The target is a type II toxin-antitoxin system VapC family toxin from an Acidimicrobiia bacterium.

Target sequence: MRFVILLDTHVLVWCATGDTTRMSSARMDQIDAAIIEGQAGVSAATFWELELLRRKPANKSLRLPPTANLRLRLLSDGLREIAPTGDLMVRAVQLEDEGFHKDPMDRMIVATALQGGFQLATADAQIIAWANHTGRLELFDVQKD

Starting minibinder sequence: RTVAEIMAEVTREVMEAVKNPDPGTLDEVMAKVAAKLPKNMTEKEVKRFSLQIGRLIIQKMNQ

Predicted structure:
């Protein structure tokens, strides 16, 4: 399996909603192509986060289909899913030894990208700063232009 | 008929069908649309179409 780009949860949401206020349409087209070719994926933890997001109060104003249905549709379209192993979860905690102190879901996503040698598509400034500082993590640039 | 013409026609039908989407709307719309696709579309063309229509449905849920 040739799998190159791991999407964080927000990037997946922006792709699913067509939101170009945070990422360029050119980058969204690249991610769509990667999904179709089986070259894009997410951590299974992303679907945990999507279900939490879907349950937020209505004043957040983002409506999504039921998470189980959205997941099956995206997988059918070529999106790959990586379930964390116990070893991955231990390594995710160990990231703090390298200065990474984000929440557990971010740690699992970053550990997944490191273990697989994937580029991480993210706009999270703390993840980007950590990647640039350590040189450990390749990024897929989602910025405009 | 080109793929682009079929996509435009299907897009108009999706816009009409999704006035008040509910939790099952994605699957319902995709099933109705699948019956209208050209029989000889490639697997990659079908996936691209599925991504585009899924995106349109979610956008309409949020308008």
């Amino acid at each position: 399996m040739r799998f190159v780009i791991l999407l964080d949860t927000h990037v997946l949401v922006w792709c699913a909603t067509g939101d170009t206020t945070r990422m360029s349409s050119a980058r969204m087209d690249q991610i769509d192509a990667a999904i179709i070719e089986g070259q894009a994926g997410v951590s299974a933890a992303t679907f945990w986060e999507l279900e939490l997001l879907r349950r937020k109060p209505a004043n957040k104003s983002l409506r999504l289909p039921p998470t189980a249905n959205l997941r099956l549709r995206l997988l059918s379209d070529g999106l790959r899913e990586i379930a964390p192993t116990g070893d991955l979860m231990v390594r995710a905690v160990q990231l703090e030894d390298e200065g990474f102190h984000k929440d557990p879901m971010d740690r699992m996503i970053v550990a997944t990208a490191l273990q697989g040698g994937f580029q991480l598509a993210t706009a999270d400034a703390q993840i980007i700063a950590w990647a640039n500082h350590t040189g450990r993590l390749e990024l897929f640039d989602v910025q405009k232009d | 008929r080109t793929v682009a013409e079929i996509m435009a026609e299907v897009t108009r039908e999706v816009m009409e069908a999704v006035k008040n989407p509910d939790p099952g709307t994605l699957d319902e719309v995709m099933a109705k649309v699948a019956a209208k696709l050209p029989k000889n579309m490639t697997e990659k063309e079908v996936k691209r179409f599925s991504l585009q229509i899924g995106r349109l449905i979610i956008q309409k849920m949020n308008q």

All structures and binding changes described here are computational predictions, not experimental observations.

## Trial 1: positions 51 and 55

The binder receives Leu51→Lys and Arg55→Asn, both in its third helix. Leu51 rests against the target's Asp32, Ile35, Ile36 and Asp77. Arg55 forms a salt bridge with target Asp32, hydrogen-bonds to the backbone of Cys15, and lies against Thr17, Gly18 and Met28.

The pair is strongly disfavored by the calculation relative to the starting design, which remains the running best. The variant cannot be placed reliably on the target. Lysine probably suits the isoleucines poorly, and asparagine lacks arginine's reach and charge, but either could be responsible.

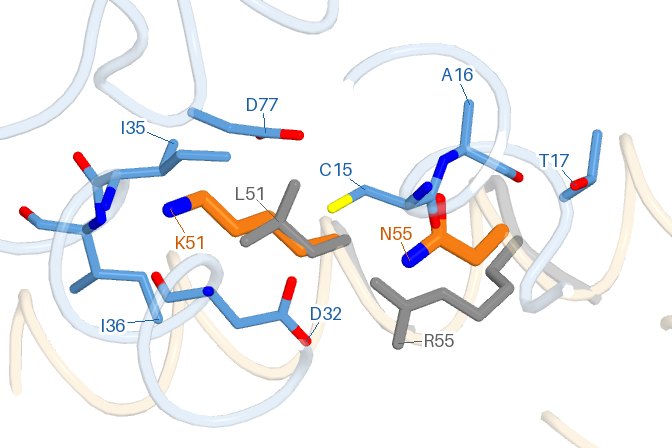
Leu51→Lys and Arg55→Asn, overlaid on the earlier pose near target Cys15, Asp32, Ile35 and Ile36, with old side chains gray, new ones orange and target residues blue. Only one of the repeated predictions is pictured each time, with dashes for its possible hydrogen bonds; only those that persist from model to model count as bonds in the text.

## Trial 2: positions 51, 59, 61 and 62

This trial combines Leu51→Val, Gln59→Ala, Met61→Gln and Asn62→Ser. Leu51 covers the target's Ile35 and Ile36, while Gln59 hydrogen-bonds to the backbone of target Thr17. Met61 and Asn62 lie along the target loop spanning Leu62 to Pro65, each hydrogen-bonding with its Arg63.

The calculation heavily disfavors the set and gives no dependable pose. Shorter or more polar side chains plausibly weaken several parts of the interface at once.

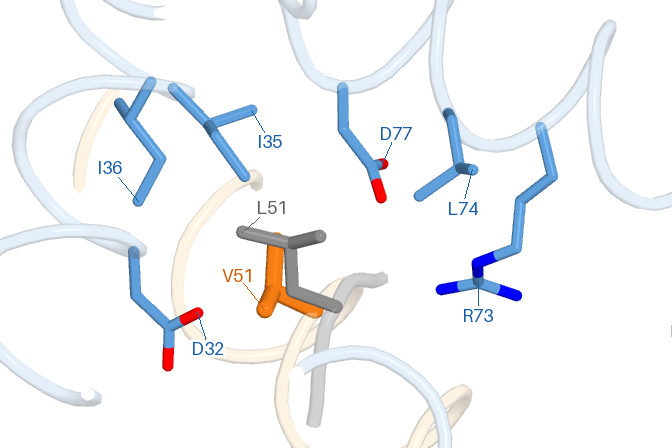
Leu51→Val beside target Asp32, Ile35, Ile36 and Asp77.

## Trial 3: positions 28 and 31

Glu28→Ile and Ala31→Glu alter the binder's second helix, at positions with no lasting contact with the target.

The calculation is essentially indifferent, and the running best stands. Neither new side chain engages the target, which probably explains why such different chemistry is tolerated.

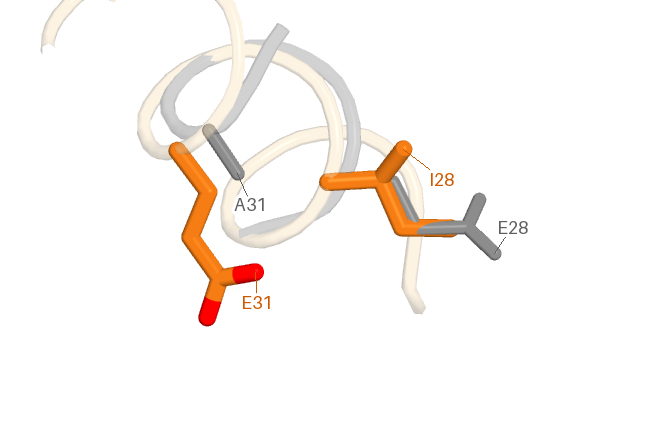
Glu28→Ile and Ala31→Glu, with no target residue near enough to draw.

## Trial 4: positions 21, 44, 47 and 51

The replacements are Pro21→Arg, Lys44→Arg, Lys47→Leu and Leu51→Glu. Pro21, in a binder loop, grazes target Arg63. Both lysines and Leu51 touch target Ile36; Lys44 also pairs with target Glu37, and Lys47 and Leu51 reach target Asp77.

Together they are strongly disfavored, leaving the binding mode uncertain. Glu51 is a natural suspect, since it would put a negative charge between the target's Asp32 and Asp77, although its effect is not isolated.

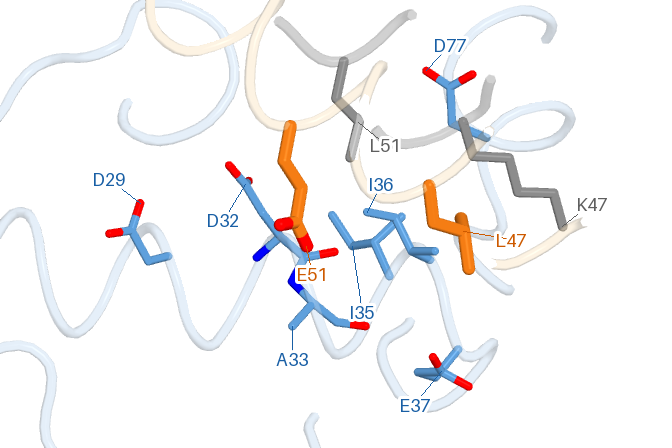
Leu51→Glu and Lys47→Leu, overlaid on the earlier pose near target Asp32, Ile36 and Asp77.

## Trial 5: positions 48 and 58

Arg48→Ile and Ile58→Tyr both fall in the binder's third helix. Arg48 leans on target Ile36, and Ile58 sits against target Ala16, Thr17 and Pro65.

This variant is disfavored by a wide margin. Ile48 still touches target Ile36. Tyr58 keeps target Thr17, meets Leu64 and hydrogen-bonds to the backbone of Leu62, but leaves Ala16 and Pro65. Elsewhere, binder Gln59 gains a hydrogen bond to the backbone of target Gly18, while binder Lys44 and Leu51 lose contact with target Ile36. The bulky ring may shift the helix, with new hydrogen bonds failing to repay lost packing.

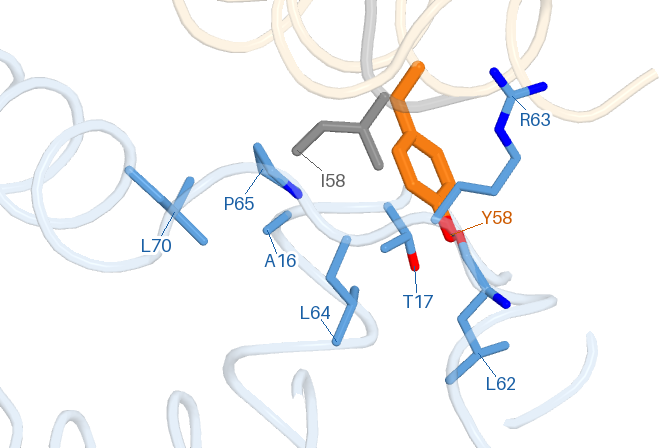
Ile58→Tyr among target Ala16, Thr17, Leu62, Leu64 and Pro65.

## Trial 6: positions 26 and 47

Here the binder takes Leu26→Met and Lys47→Ala. Leu26 touches target Pro65, and Lys47 lies against target Ile36 and Asp77.

The pair is neither favored nor disfavored to any clear degree, and is not kept. Met26 and Ala47 retain the same partners. Since even alanine does so, the charged tip of Lys47 seems to contribute little.

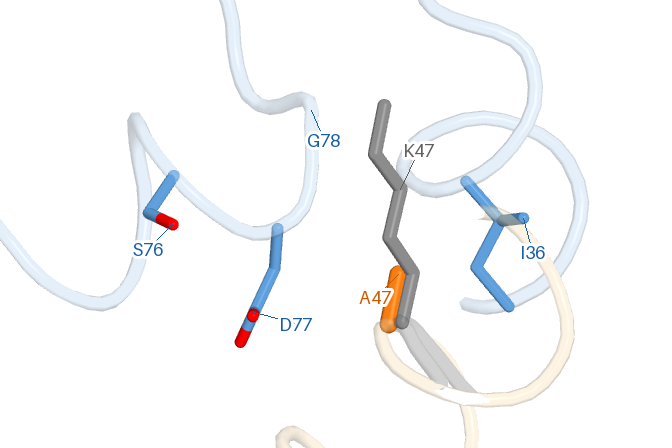
Lys47→Ala near target Ile36 and Asp77.

## Trial 7: positions 22 and 39

Asp22→Gly and Lys39→Arg change loop residues of the binder, neither in steady contact with the target.

The calculation favors this variant, which becomes the running best, so both replacements carry forward. The new residues also stay clear of the target, and binder Met61 loses its backbone hydrogen bond to target Arg63. The contacts do not explain the predicted gain.

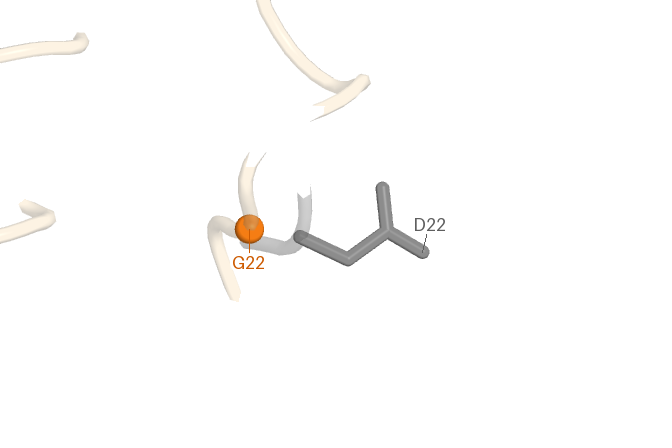
Asp22→Gly, with no target residue within drawing range.

## Trial 8: positions 48, 55, 58 and 61

Arg48→Phe, Arg55→Met, Ile58→Arg and Met61→Tyr run along the binder's third helix. Arg48 touches target Ile36, and Arg55 bonds to target Asp32 and Cys15. Ile58 contacts target Ala16 and Thr17, and in the running best both it and Met61 meet target Leu64 and Pro65.

The combination is sharply disfavored, and no trustworthy complex emerges. Methionine cannot reproduce the salt bridge, and Arg58 would bring charge into a largely nonpolar patch. Both may contribute, as may the added rings.

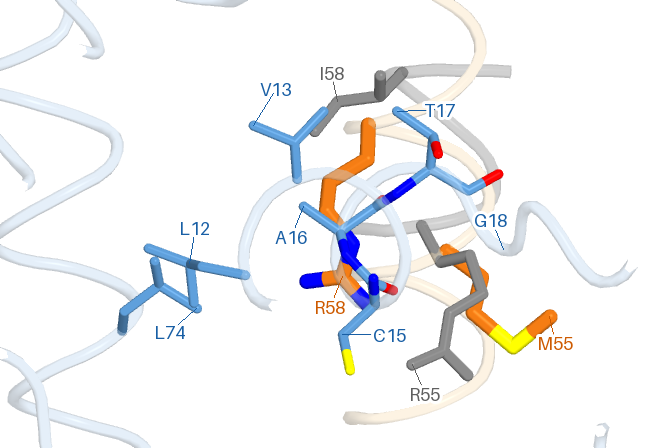
Ile58→Arg and Arg55→Met, overlaid on the earlier pose near target Cys15, Ala16 and Thr17.

## Trial 9: positions 23 and 48

Pro23→Val accompanies Arg48→Ile. The binder's Pro23 rests on target Pro66, and its Arg48 on target Ile36.

The result is plainly disfavored by the calculation. Both new residues keep the old partners, so the contacts offer no explanation. Losing proline's rigidity, or a positive charge near an acidic target helix, might matter. Ile48 also appears in trial 5, whose larger predicted loss suggests an added cost from Tyr58.

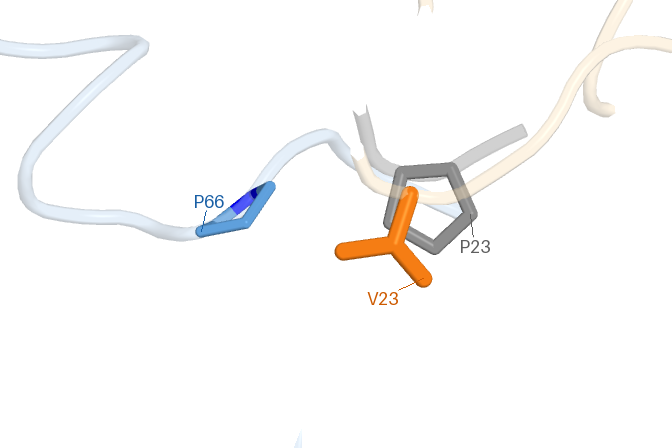
Pro23→Val beside target Pro66.

## Trial 10: positions 8 and 20

Ala8→Glu lies in the binder's first helix and Asn20→Glu in the loop after it. Neither original residue consistently touches the target.

The calculation shows no real preference, so the running best is unchanged. Neither glutamate finds a steady partner, and binder Leu26 loses a contact with target Arg73. Extra negative charge without a partner appears to do little.

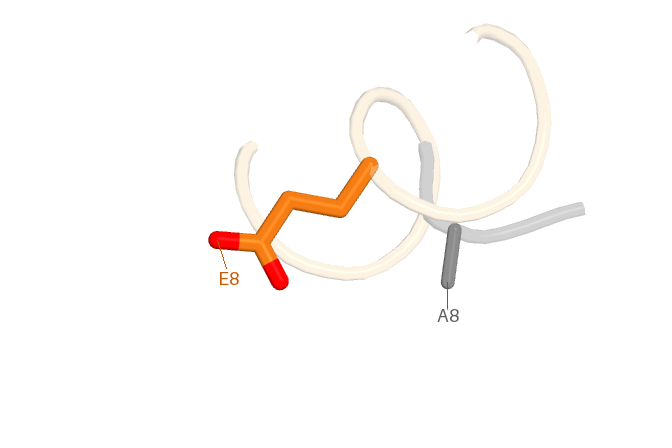
Ala8→Glu, with no target residue close enough to show.

## Trial 11: positions 47, 58, 59 and 62

This variant carries Lys47→Leu, Ile58→Asn, Gln59→Ser and Asn62→Trp. Lys47 touches target Ile36 and Asp77, and Ile58 fits among target Ala16, Thr17, Leu64 and Pro65. Gln59 and Asn62 hydrogen-bond to the target backbone at Thr17 and Arg63, respectively.

The calculation strongly disfavors it and cannot settle on a pose. Asn58 offers less nonpolar surface, Ser59 may be too short to reach the backbone, and Trp62 may crowd the target loop. Their separate effects are unknown.

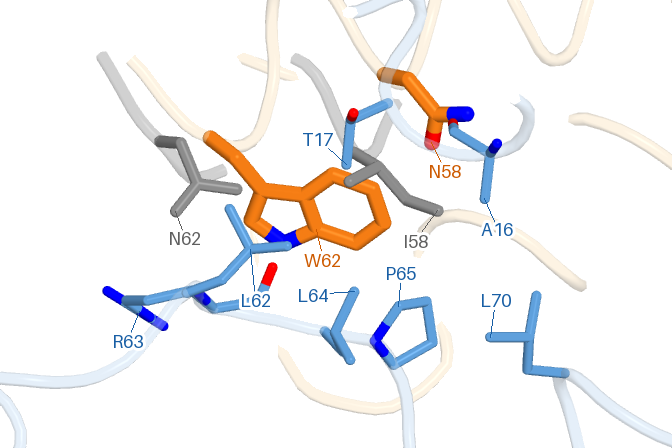
Asn62→Trp and Ile58→Asn, overlaid on the earlier pose near target Thr17, Leu62, Arg63 and Pro65.

## Trial 12: positions 23 and 55

Pro23→Tyr and Arg55→Tyr each introduce an aromatic ring. Pro23 contacts target Pro66, while Arg55 links target Asp32 to the backbone of target Cys15.

These replacements are heavily disfavored, with no reliable placement of the binder. Tyrosine can donate a hydrogen bond, but lacks the charge and flexibility that probably let arginine serve both partners. Tyr23 may add to the cost.

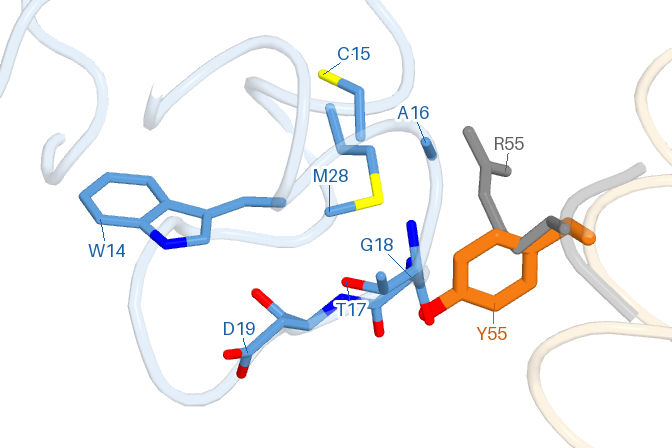
Arg55→Tyr, overlaid on the earlier pose near target Cys15, Thr17, Gly18 and Met28.

## Trial 13: positions 44 and 47

The binder's lysines near target Ile36 change through Lys44→Asp and Lys47→Gln. Lys44 forms a salt bridge with target Glu37, and Lys47 touches target Asp77.

The pair is disfavored by the calculation. Asp44 still meets target Ile36 but loses the salt bridge. Gln47 keeps its neighbors and adds a hydrogen bond to the backbone of target Ser76, and binder Met61 regains its bond to target Arg63. Because position 47 tolerates alanine in trial 6, the charge reversal beside target Glu37 is the likelier cause.

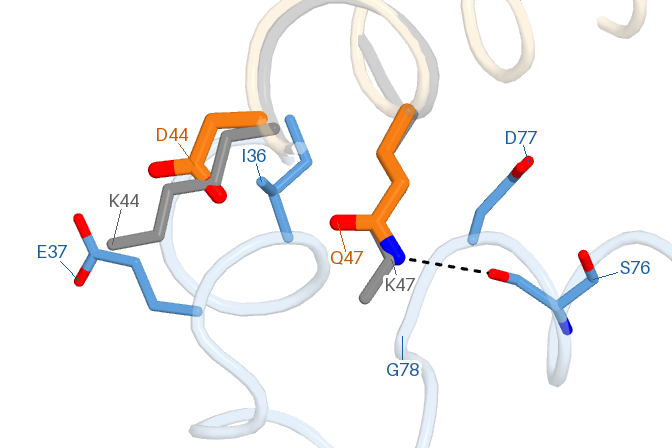
Lys47→Gln and Lys44→Asp near target Ile36, Glu37, Ser76 and Asp77.

## Trial 14: positions 51 and 55

Leu51→Arg is paired with Arg55→Glu. Leu51 covers target Ile35 and Ile36, and both original residues contact target Asp32, Arg55 through a salt bridge.

The calculation disfavors this severely, and the pose becomes uncertain. Glu55 would likely repel target Asp32, while Arg51 puts a charged group against the isoleucines. An arginine one helical turn away evidently does not rescue the interface.

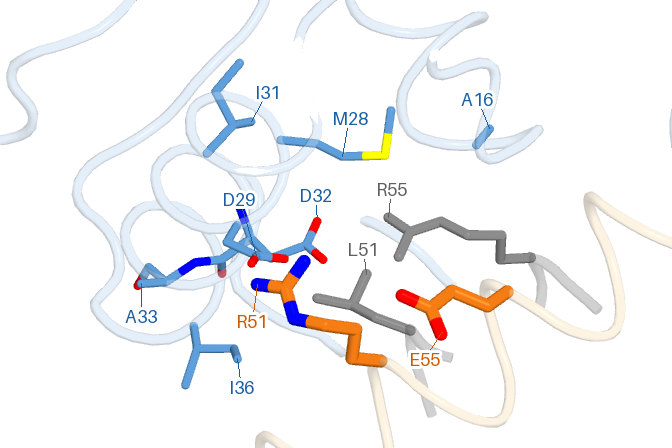
Arg55→Glu and Leu51→Arg, overlaid on the earlier pose near target Met28, Asp32 and Ile36.

## Trial 15: positions 24, 30, 50 and 54

The replacements are Gly24→Glu, Met30→Val, Ser50→Arg and Gly54→Gln. Gly24 has no regular partner, Met30 rests on target Arg73, Ser50 hydrogen-bonds to target Asp77, and Gly54 just brushes target Ala16.

The set is strongly disfavored. Arg50 makes a salt bridge with target Asp77 and Gln54 reaches target Leu70, but neither Glu24 nor Val30 engages the target. Binder Pro23 loses target Pro66, and binder Asp27 its hydrogen bond to target Asn69. Larger side chains at 50 and 54 may push the surfaces apart, despite the attractive new charge pair.

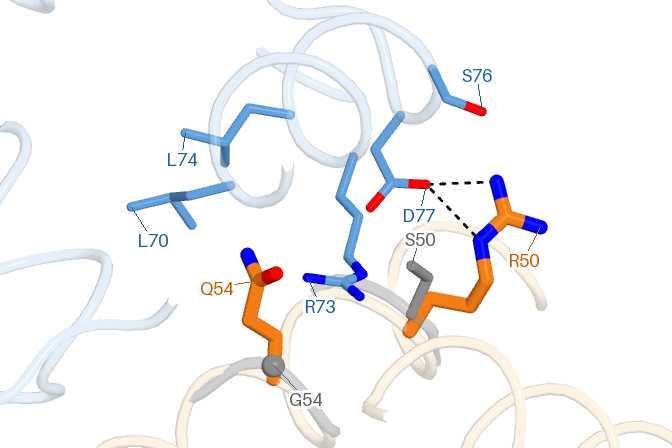
Ser50→Arg and Gly54→Gln near target Leu70, Arg73 and Asp77.

## Trial 16: positions 18, 20, 28 and 40

Val18→Glu and Glu28→Ile fall in the binder's first and second helices, Asn20→Glu and Asn40→Pro in its loops. None of the original residues holds a contact with the target.

Favored by the calculation, this variant becomes the running best with all four replacements. Only Glu20 reaches the target, forming a salt bridge with its Arg63. Binder Pro23, Asp27 and Met30 lose their respective contacts with target Pro66, Asn69 and Arg73. The new bridge may help, but Glu20 forms none in trial 10, so it seems to depend on context and cannot take sole credit.

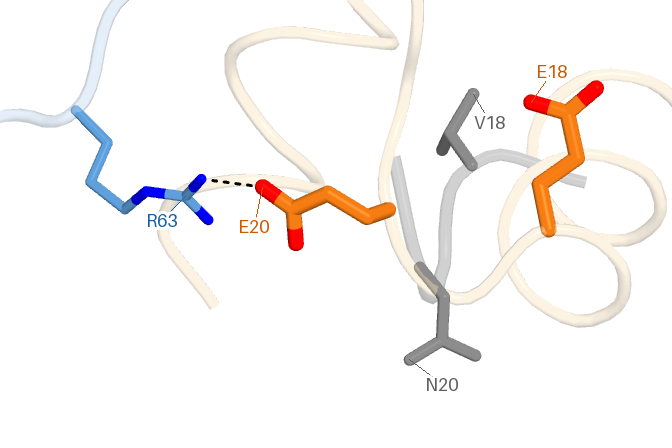
Asn20→Glu and Val18→Glu near target Arg63, with the old binder overlaid on the new pose.

## Trial 17: positions 44 and 51

Lys44→Met and Leu51→Met affect binder residues that both touch target Ile36. Lys44 also pairs with target Glu37, and Leu51 meets target Asp32, Ile35 and Asp77.

The calculation clearly disfavors the pair. Met51 keeps all of leucine's partners, whereas Met44 retains target Ile36 without the salt bridge. As in trial 13, losing that bridge is a plausible cause, though methionine may also fit position 51 less snugly.

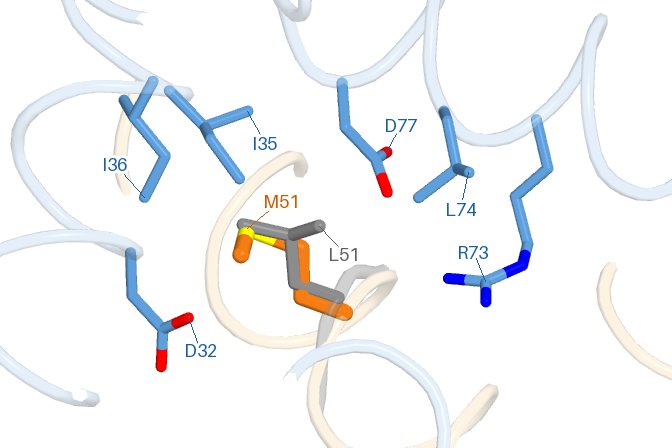
Leu51→Met among target Asp32, Ile35, Ile36 and Asp77.

## Trial 18: positions 55 and 58

Arg55→Gln and Ile58→Pro sit about a turn apart in the binder's third helix. Arg55 bonds to target Asp32 and Cys15, and Ile58 rests against target Ala16, Thr17, Leu64 and Pro65.

They are strongly disfavored, and no credible pose results. Glutamine cannot form the salt bridge, and proline probably distorts the helix that carries most of the interface.

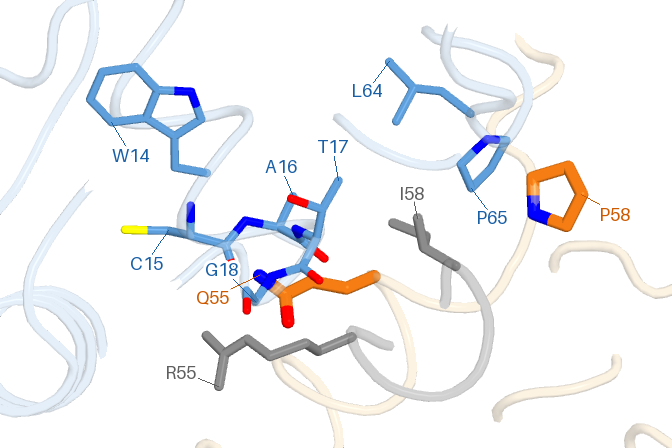
Arg55→Gln and Ile58→Pro, overlaid on the earlier pose near target Cys15, Thr17, Leu64 and Pro65.

## The overall best design

The best design is that of trial 16, carrying Val18→Glu, Asn20→Glu, Asp22→Gly, Glu28→Ile, Lys39→Arg and Asn40→Pro. The calculation strongly favors it over the start and models its interface with confidence.

Final sequence: RTVAEIMAEVTREVMEAEKEPGPGTLDIVMAKVAAKLPRPMTEKEVKRFSLQIGRLIIQKMNQ

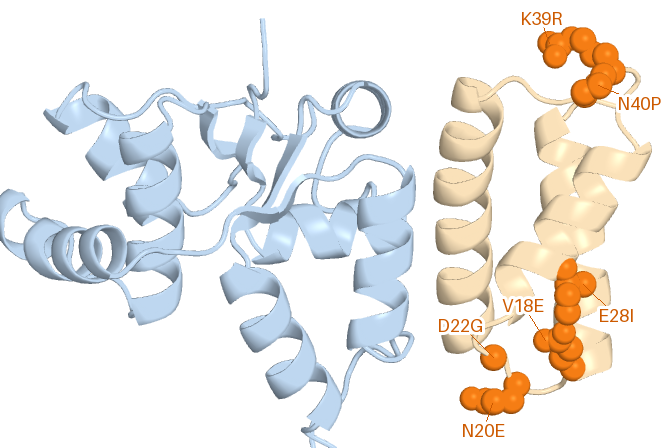
The whole final complex, with the target pale blue, the binder pale orange and side chains that differ from the start as orange spheres.

## What the target wants from a binder

The predictions favor preserving the contact face of the binder's third helix. Its core is Leu51 against target Ile35 and Ile36, Arg55 reaching target Asp32 and the Cys15 backbone, and a compact nonpolar Ile58 among target Ala16, Thr17, Leu64 and Pro65. Every variant altering one of these is disfavored, although always alongside other replacements.

Around that core, the predictions favor a positive residue at binder position 44 facing target Glu37, and small residues at 50 and 54, with Ser50 bonding to target Asp77. They also support keeping Arg48 on target Ile36, Gln59 and Asn62 as hydrogen-bond partners for the target backbone, and Met61 along the target loop. Position 47 appears more forgiving. At the edges, binder Asp27 pairs with target Arg73, and Glu20 can pair with target Arg63.

The changes to avoid, by these predictions, are charge at 51 or 58, loss of the positive charge at 44 or 55, and added bulk or proline in the middle of the contact helix. The predicted gains come from positions that originally make no steady target contact, mostly in loops, while the central side chains stay intact.